Engineer: A phenylalanine sits on a helix at this site, offering an aromatic face to the binder. The target is a DUF503 domain-containing protein from a Deltaproteobacteria bacterium, and the binder is a nanobody, with each chain numbered sequentially.

Target: MKENKMVVGVLKIELRLAQVHSLKEKRGQVKRMLNSIRSTYHVSAAEVSNNDLWQDAVLGITVVGNETAFVNSCLDQILNYVEDLDCGELVGQQMEIIHL

Starting nanobody: QVQLQESGGGLVQAGGSLRLSCVASGRISDTDTNVWFRQAPGKERKFVAAIADDYPSYAESVKGRFTISRDNAKNTVHLQMNSLKPEDTAVYYCHSLDYEEQKDYWGKGTQVTVSS

The predicted pose of the binder on its target:
Amino acid sequence: MKENKMVVGVLKIELRLAQVHSLKEKRGQVKRMLNSIRSTYHVSAAEVSNNDLWQDAVLGITVVGNETAFVNSCLDQILNYVEDLDCGELVGQQMEIIHL
Amino acid sequence: QVQLQESGGGLVQAGGSLRLSCVASGRISDTDTNVWFRQAPGKERKFVAAIADDYPSYAESVKGRFTISRDNAKNTVHLQMNSLKPEDTAVYYCHSLDYEEQKDYWGKGTQVTVSS
Repeated sequence: MKENKMVVGVLKIELRLAQVHSLKEKRGQVKRMLNSIRSTYHVSAAEVSNNDLWQDAVLGITVVGNETAFVNSCLDQILNYVEDLDCGELVGQQMEIIHL
Repeated sequence: QVQLQESGGGLVQAGGSLRLSCVASGRISDTDTNVWFRQAPGKERKFVAAIADDYPSYAESVKGRFTISRDNAKNTVHLQMNSLKPEDTAVYYCHSLDYEEQKDYWGKGTQVTVSS
């Protein structure tokens, strides 16, 4: 019987970057977004795109904690943040909470 | 438990300024993420600005007009709102992500109304 659990929140975000016109420009935009997410929410984040397309990006984000409600709140906040940065169109999202 | 209380809202003409404050009943840590959200009638709550450590972030619609700041000694977060527009009319909510306690907190909101 467990009283405390390790909770891992996983968020995968798919973006369309309509204003991006080169692979170099995409990499710069994605780097700025990831740095902003990490700095604002203290999470692990990376581009996880399988990428030949510079107008699409897939971001992976993980949050670790010990409270499901808090981890869920962090993921929701990150999603709202990305939607309101106006740097790309959100075209997909997947979220999973893993209990250990 | 931490409670958040917003103040500084009110009625202001377009082009004017307001300074919102959010006072926490407990300590604010350097590592917390403090956020302002706003919600216009009949609309979804939207991100406005956040601050973590010394790193501020802004929604595109408010960049250059709004400035978030945090005074940890006074347990206060501020939102300086300049060049206000009617579309800034909303209830503004203070929110805190407390990573140490693994809890988040919401204020009750303060009304901002910008008249043309």

How do they meet?

Analyst: Every structure and outcome here comes from prediction, with no binding measured. That phenylalanine is the target's F70, and the binder's CDR3 gathers around it with L97, Y99 and Q102. CDR1 and CDR2 face the target's stretch from S36 to H42, while framework residues lie against its Q77, Y81 and D84.

Engineer: The starting design is the current lead. In the first trial, is N34L/Q102E predicted to be the better binder?

Analyst: No, it is predicted to be far worse, with no reliable pose. The binder's N34, in CDR1, has no steady target contact, but Q102 touches the target's G65, N66, E67 and F70 and hydrogen-bonds to the N66 backbone. Glutamate could be repelled by E67, though either swap may be responsible.

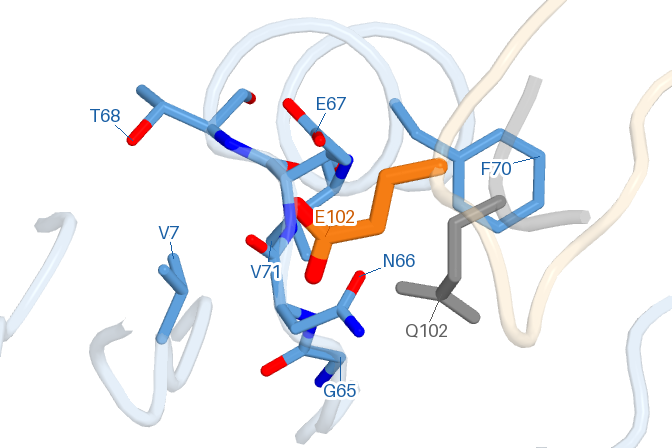
Q102E overlaid on the earlier pose near the target's N66, E67 and F70, with the old side chain gray, the new one orange and target residues blue. In every panel, a dashed line is a polar contact in that particular model; some don't hold up in repeat predictions, and the text doesn't count them.

Engineer: Which direction does predicted affinity move with T31S/Q102E?

Analyst: Sharply downward, and the complex is uncertain. The binder's T31, in CDR1, bonds to the target's H42 through its backbone, which serine could also do. Suspicion falls on the recurring Q102E, but it isn't isolated.

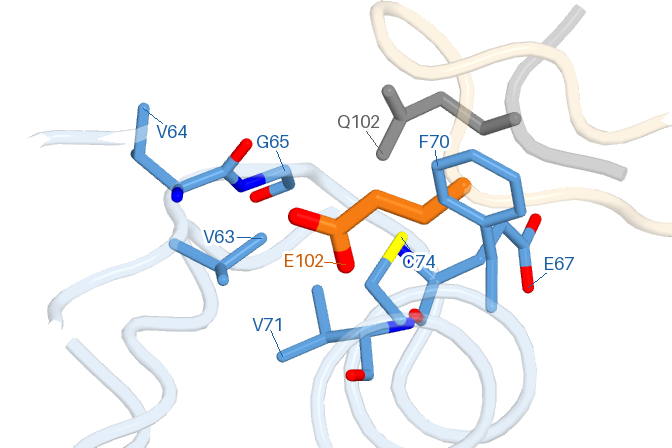
Q102E superimposed on the earlier pose beside the target's G65, E67 and F70.

Engineer: Would K103A be considered an affinity-maturing swap?

Analyst: No, predicted affinity stays about flat, and the current lead stands. Lysine and alanine at this CDR3 position both just graze the target's F70, so the long, charged side chain seems dispensable.

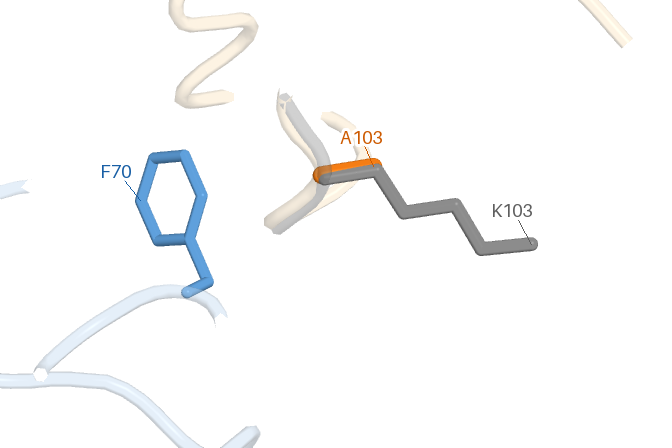
K103A next to the target's F70.

Engineer: Is binding lost with A50L?

Analyst: Yes, predicted binding declines steeply. In CDR2, alanine only brushes the target's T40, whereas leucine presses against T40 and Y81. However, the binder's T33 loses its packing with the target's T40 and Y41, and its Y55 loses S39. The added bulk probably displaces its neighbours.

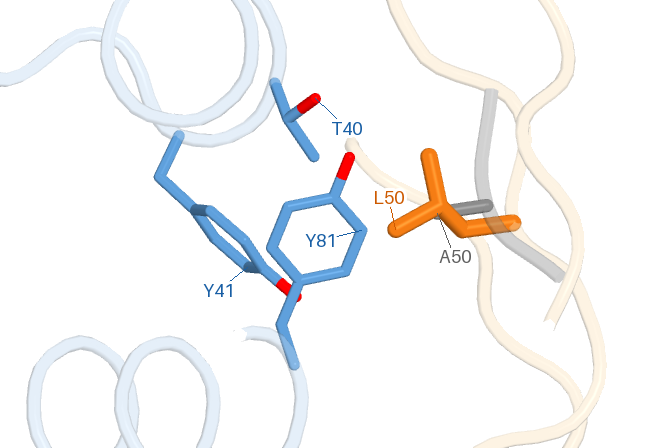
A50L among the target's T40, Y41 and Y81.

Engineer: Is H95Y/Q102T predicted to bind better?

Analyst: No, much worse, without a dependable pose. The binder's H95, in CDR3, rests on the target's Q77. Tyrosine may crowd that spot, or threonine may fall short of the backbone that Q102 reaches.

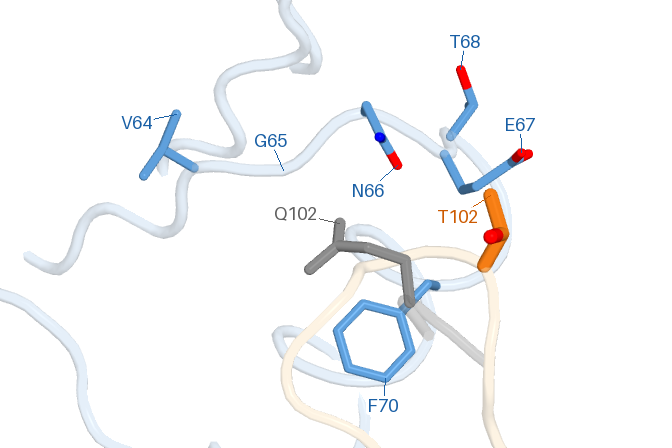
Q102T placed on the earlier pose near the target's G65, N66, E67 and F70.

Engineer: Which way does affinity go with Y55L/S57L?

Analyst: Far downward in the prediction, which finds no convincing complex. In the current lead, these CDR2 residues hydrogen-bond to the target, Y55 to S36 and S57 to T40. Leucines can make neither bond, which plausibly matters on so polar a patch.

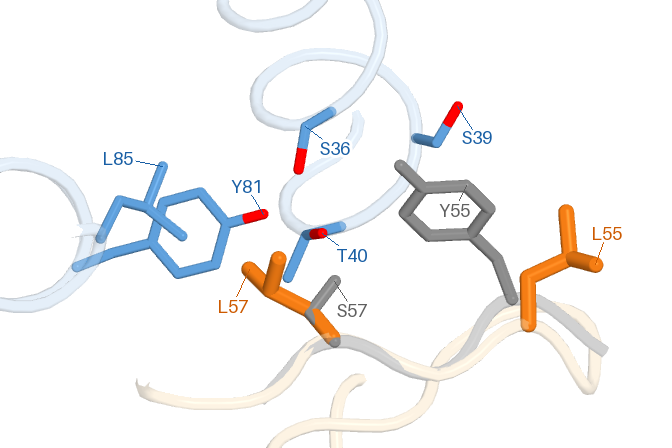
Y55L/S57L overlaid on the earlier pose by the target's S36, S39, T40 and Y81.

Engineer: Would L97N/D98Q count as affinity maturation?

Analyst: No, it badly erodes predicted affinity and leaves the pose unresolved. The binder's L97 nestles among the target's Y41, F70 and Q77, while D98 hardly reaches F70. A polar amide between aromatic rings is the likelier problem, though the swaps come together.

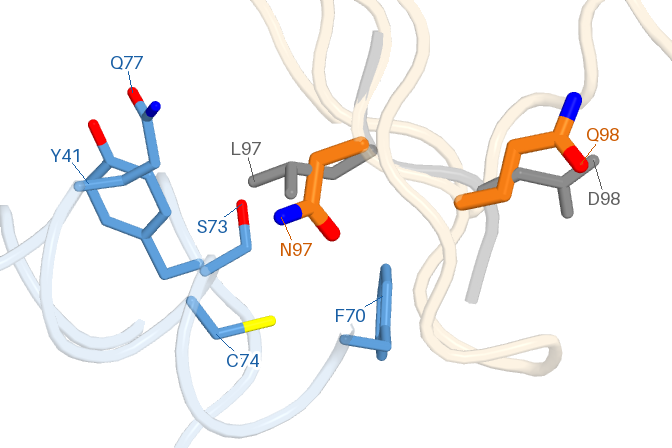
L97N/D98Q superimposed on the earlier pose near the target's Y41, F70 and Q77.

Engineer: Does S57Y/D98W lose binding?

Analyst: Yes, predicted binding declines. The binder's Y57 lies against the target's S36, S39 and T40 and hydrogen-bonds to S39, giving up serine's T40 bond and Y81 contact. W98 still only skims F70. The binder's Y55 also loses the target's S39, and L97 loses Q77, so the new bulk may rearrange the interface more than extend it.

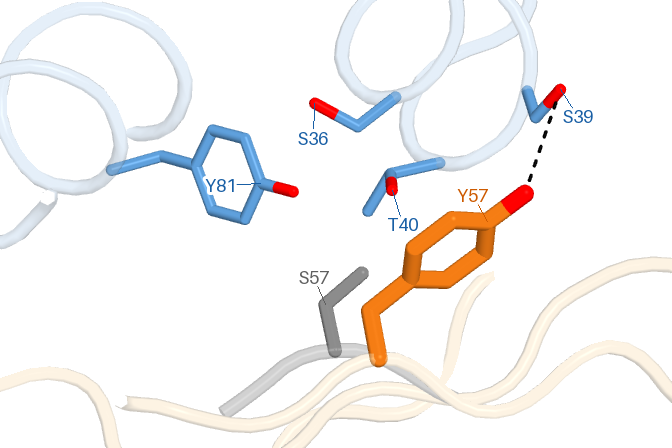
S57Y with the target's S36, S39, T40 and Y81.

Engineer: Is the L97Y variant predicted to be the better binder?

Analyst: No, far worse, and no trustworthy pose emerges. The space leucine fills between the target's Y41, F70 and Q77 may not accommodate a rigid ring and its hydroxyl.

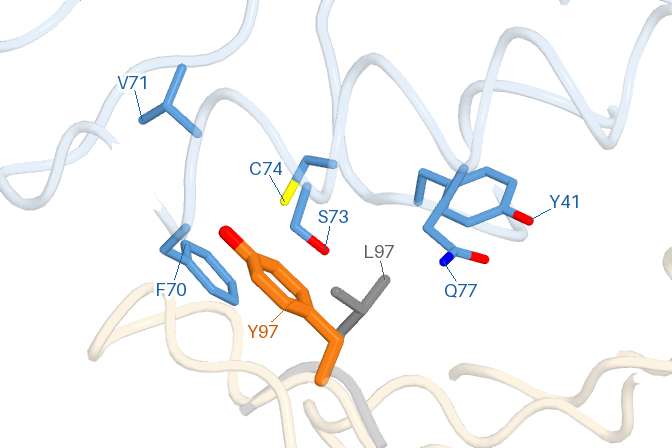
L97Y laid over the earlier pose among the target's Y41, F70, C74 and Q77.

Engineer: Where does affinity move with L97V?

Analyst: Steeply downward in the prediction, again with an uncertain pose. Valine is hydrophobic but shorter, and branches close to the backbone. Taken with tyrosine, this suggests the target's pocket selects for leucine's reach and shape.

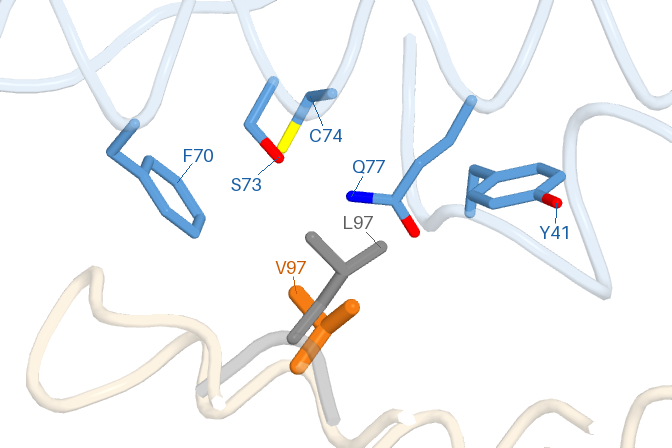
L97V facing the target's Y41, F70 and Q77.

Engineer: Would Q102Y mature affinity?

Analyst: No, predicted affinity erodes severely. Tyrosine still touches the target's G65, N66 and F70, but loses E67 and the hydrogen bond to the N66 backbone. The binder's L97 gains the target's C74, while its T33 loses Y41. A ring apparently cannot replace glutamine's well-placed amide.

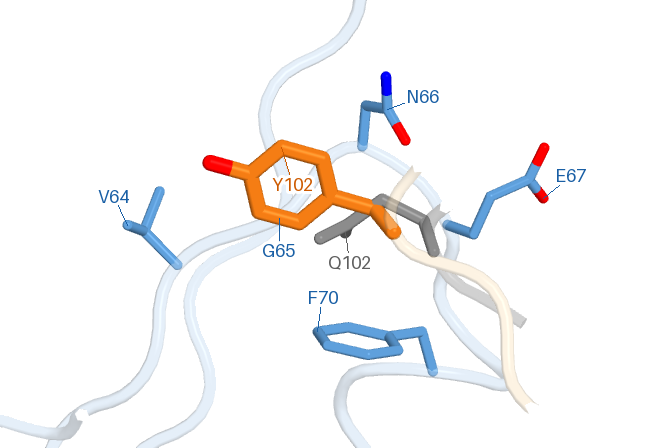
Q102Y beside the target's G65, N66, E67 and F70.

Engineer: Is binding lost with K103W?

Analyst: Yes, the predicted decline is large, with no credible pose. Lysine's faint contact with the target's F70 doesn't explain it. Since alanine is tolerated, tryptophan's bulk may disturb CDR3.

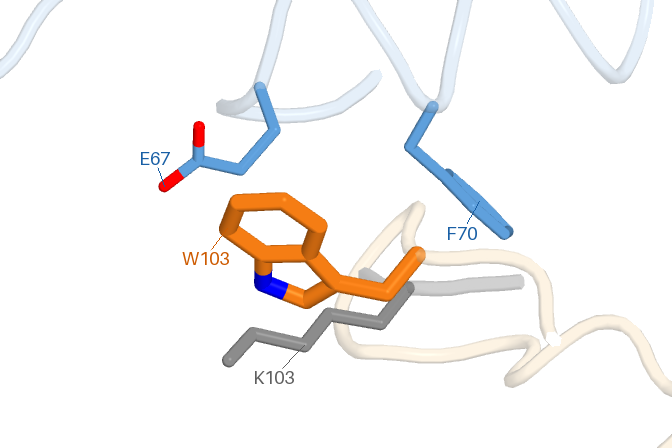
K103W overlaid on the earlier pose near the target's E67 and F70.

Engineer: Is T33I/S57E predicted to be the stronger binder?

Analyst: No, it is predicted to be far weaker, with no settled pose. The binder's T33, in CDR1, touches the target's T40 and Y41 and hydrogen-bonds to the T40 backbone. Isoleucine lacks the hydroxyl for that, and glutamate puts a charge where S57 meets the target's T40 and Y81. Either could hurt.

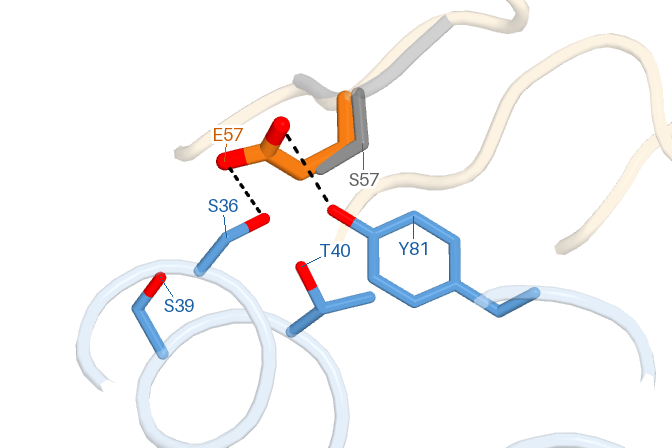
S57E near the target's S36, S39, T40 and Y81.

Engineer: Which direction does affinity take with L97F/Q102Y?

Analyst: A long way down in the prediction, and the binding mode is unclear. Both swaps put rings where leucine and glutamine meet the target's F70. Q102Y already does poorly alone, so this says little about phenylalanine itself.

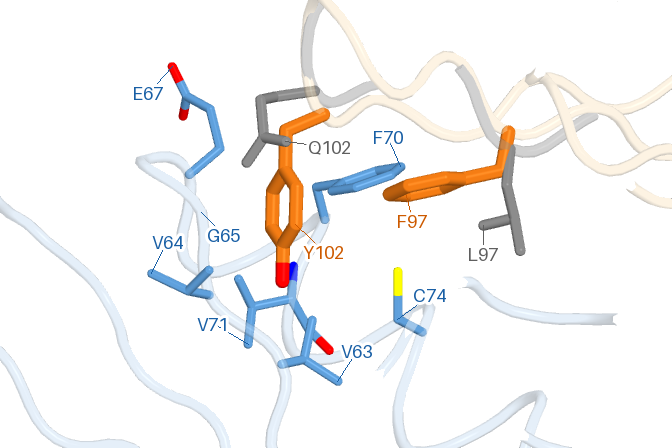
L97F/Q102Y superimposed on the earlier pose around the target's G65, E67, F70 and C74.

Engineer: Would T31H be considered affinity-maturing?

Analyst: Yes, it matures predicted affinity and becomes the current lead. The binder's H31 keeps the backbone hydrogen bond to the target's H42 and now packs against that residue too. The imidazole probably supplies contact surface that threonine lacks.

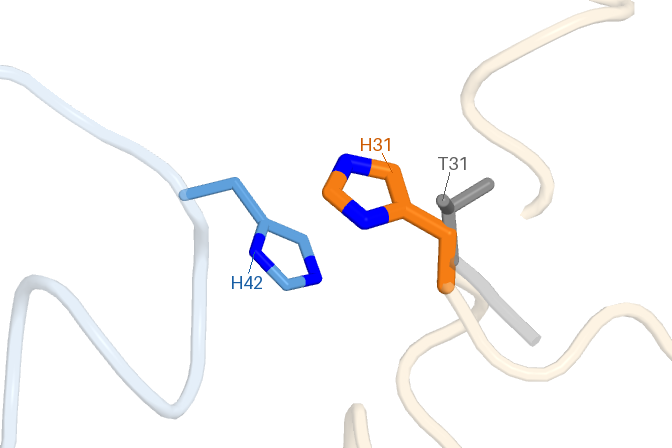
T31H alongside the target's H42.

Engineer: With T31H carried forward, is binding lost with D98F/Y99S?

Analyst: Yes, predicted binding falls heavily. The binder's Y99 lies against the target's Y41, H42 and F70 and bonds to its backbone, whereas serine only brushes H42 and F70. F98, like aspartate, scarcely meets F70. Farther off, the binder's F47 loses the target's D84. Removing the tyrosine ring is the likelier cause, though this pair can't establish that.

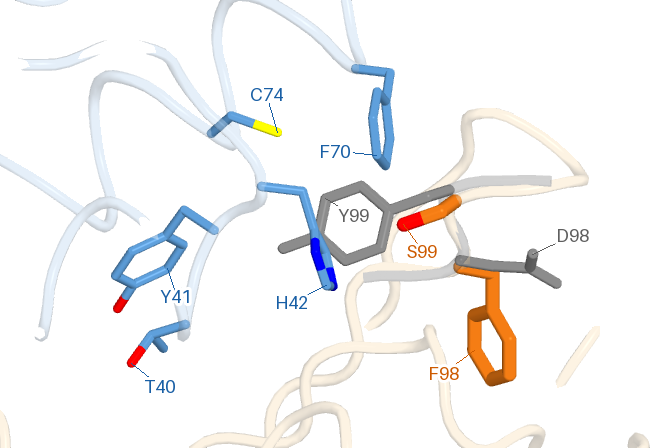
D98F/Y99S near the target's Y41, H42 and F70.

Engineer: Is Q102K predicted to bind better than the current lead?

Analyst: No, far worse. Lysine retains the target's G65 and F70 but loses N66, including the backbone bond, and forms no salt bridge with E67. Framework contacts with the target's D84 also shift, from the binder's F47 to A59 and E60. As with tyrosine, the missing amide seems to matter.

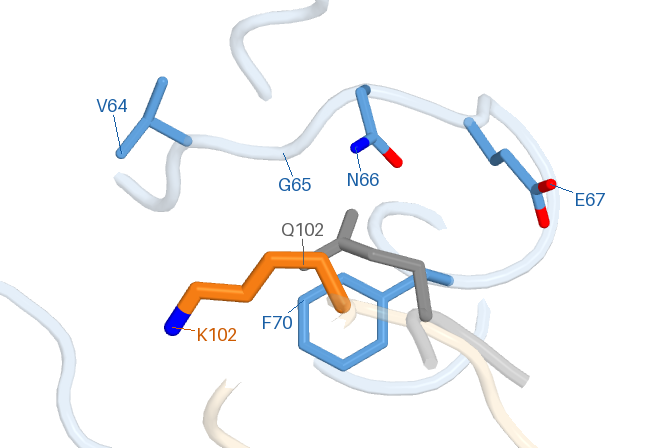
Q102K by the target's G65, N66, E67 and F70.

Engineer: Which way does affinity move with A52R/S57T?

Analyst: Upward in the prediction, making this the current lead. In CDR2, alanine touches only the target's T40. Arginine extends along T40, Y41 and H42, hydrogen-bonding to H42 and to the backbones of R38 and S39. That likely suits a helix end, where carbonyls are available. The binder's T57 keeps serine's bond to T40 and packs against T40 and Y81, though the hydrogen bond S57 makes to Y81 in the previous lead goes.

Elsewhere, the binder's K46 gains a salt bridge with the target's E83, while H31 loses its bond to H42 and F47 loses D84. Neither swap can take sole credit.

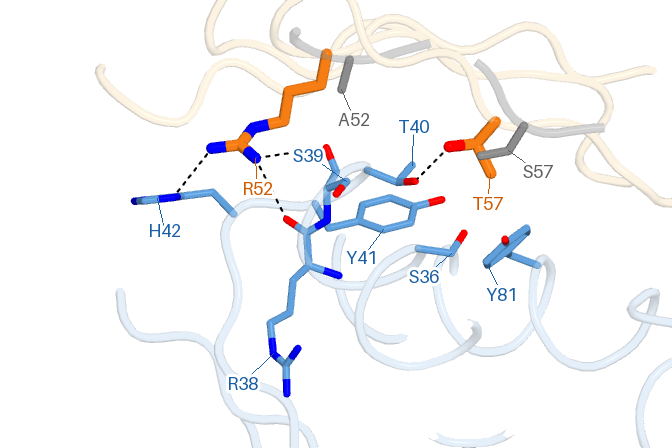
A52R/S57T with the target's R38, S39, T40, Y41, H42 and Y81.

Engineer: On that background, would Y99I mature affinity?

Analyst: No, it greatly erodes predicted affinity. Isoleucine keeps only the target's H42, losing Y41, F70 and the bond tyrosine now makes to the H42 backbone. The binder's T33 and R52 also lose their packing with the target's Y41, suggesting that the tyrosine supports neighbouring contacts.

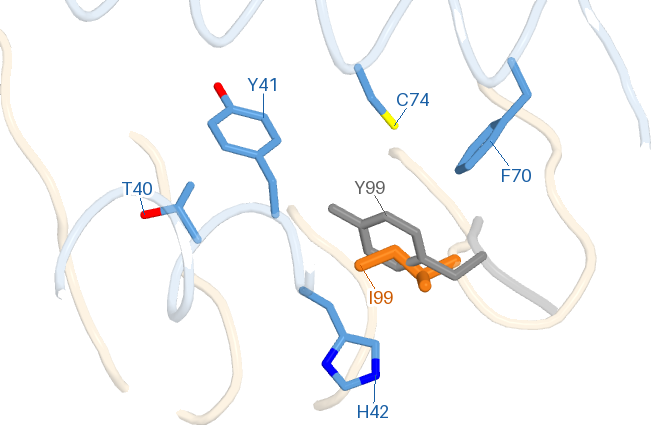
Y99I amid the target's Y41, H42 and F70.

Engineer: Which design is best overall?

Analyst: The one carrying T31H/A52R/S57T. It is predicted to bind better than the start, with moderate confidence in its interface.

Final nanobody: QVQLQESGGGLVQAGGSLRLSCVASGRISDHDTNVWFRQAPGKERKFVAAIRDDYPTYAESVKGRFTISRDNAKNTVHLQMNSLKPEDTAVYYCHSLDYEEQKDYWGKGTQVTVSS

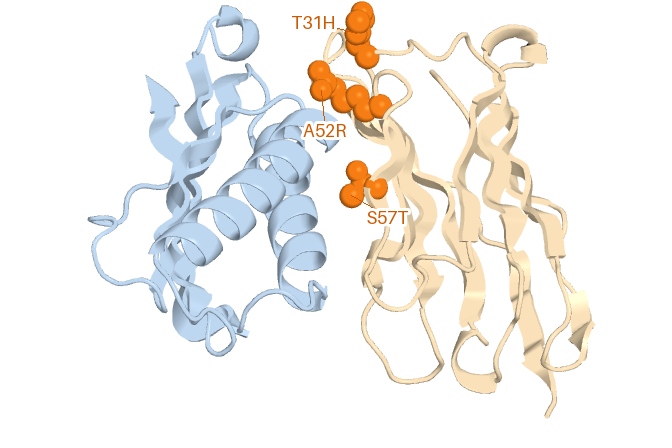
The final complex, with the target pale blue, the binder pale orange and side chains that differ from the start as orange spheres.

Engineer: What does this target want from a binder?

Analyst: The predictions favor a closely fitted CDR3 around the target's Y41 and F70: leucine at binder position 97, tyrosine at 99, and glutamine at 102 to bond with the target's N66 backbone. Along the target's R38 to H42, they favor hydrogen-bond donors, with threonine retained at binder position 33 and arginine at 52 paired with threonine at 57. Histidine at 31 helps when introduced, although it has no steady contact in the final model. The binder's framework completes the interface against the target's Q77, N80, Y81 and E83.

The predictions argue against added bulk at binder positions 50 and 103, a shorter side chain or a ring at 97, and giving up the ring at 99 or the amide at 102. New contacts appear to be worth little when they cost the ones holding those positions in place.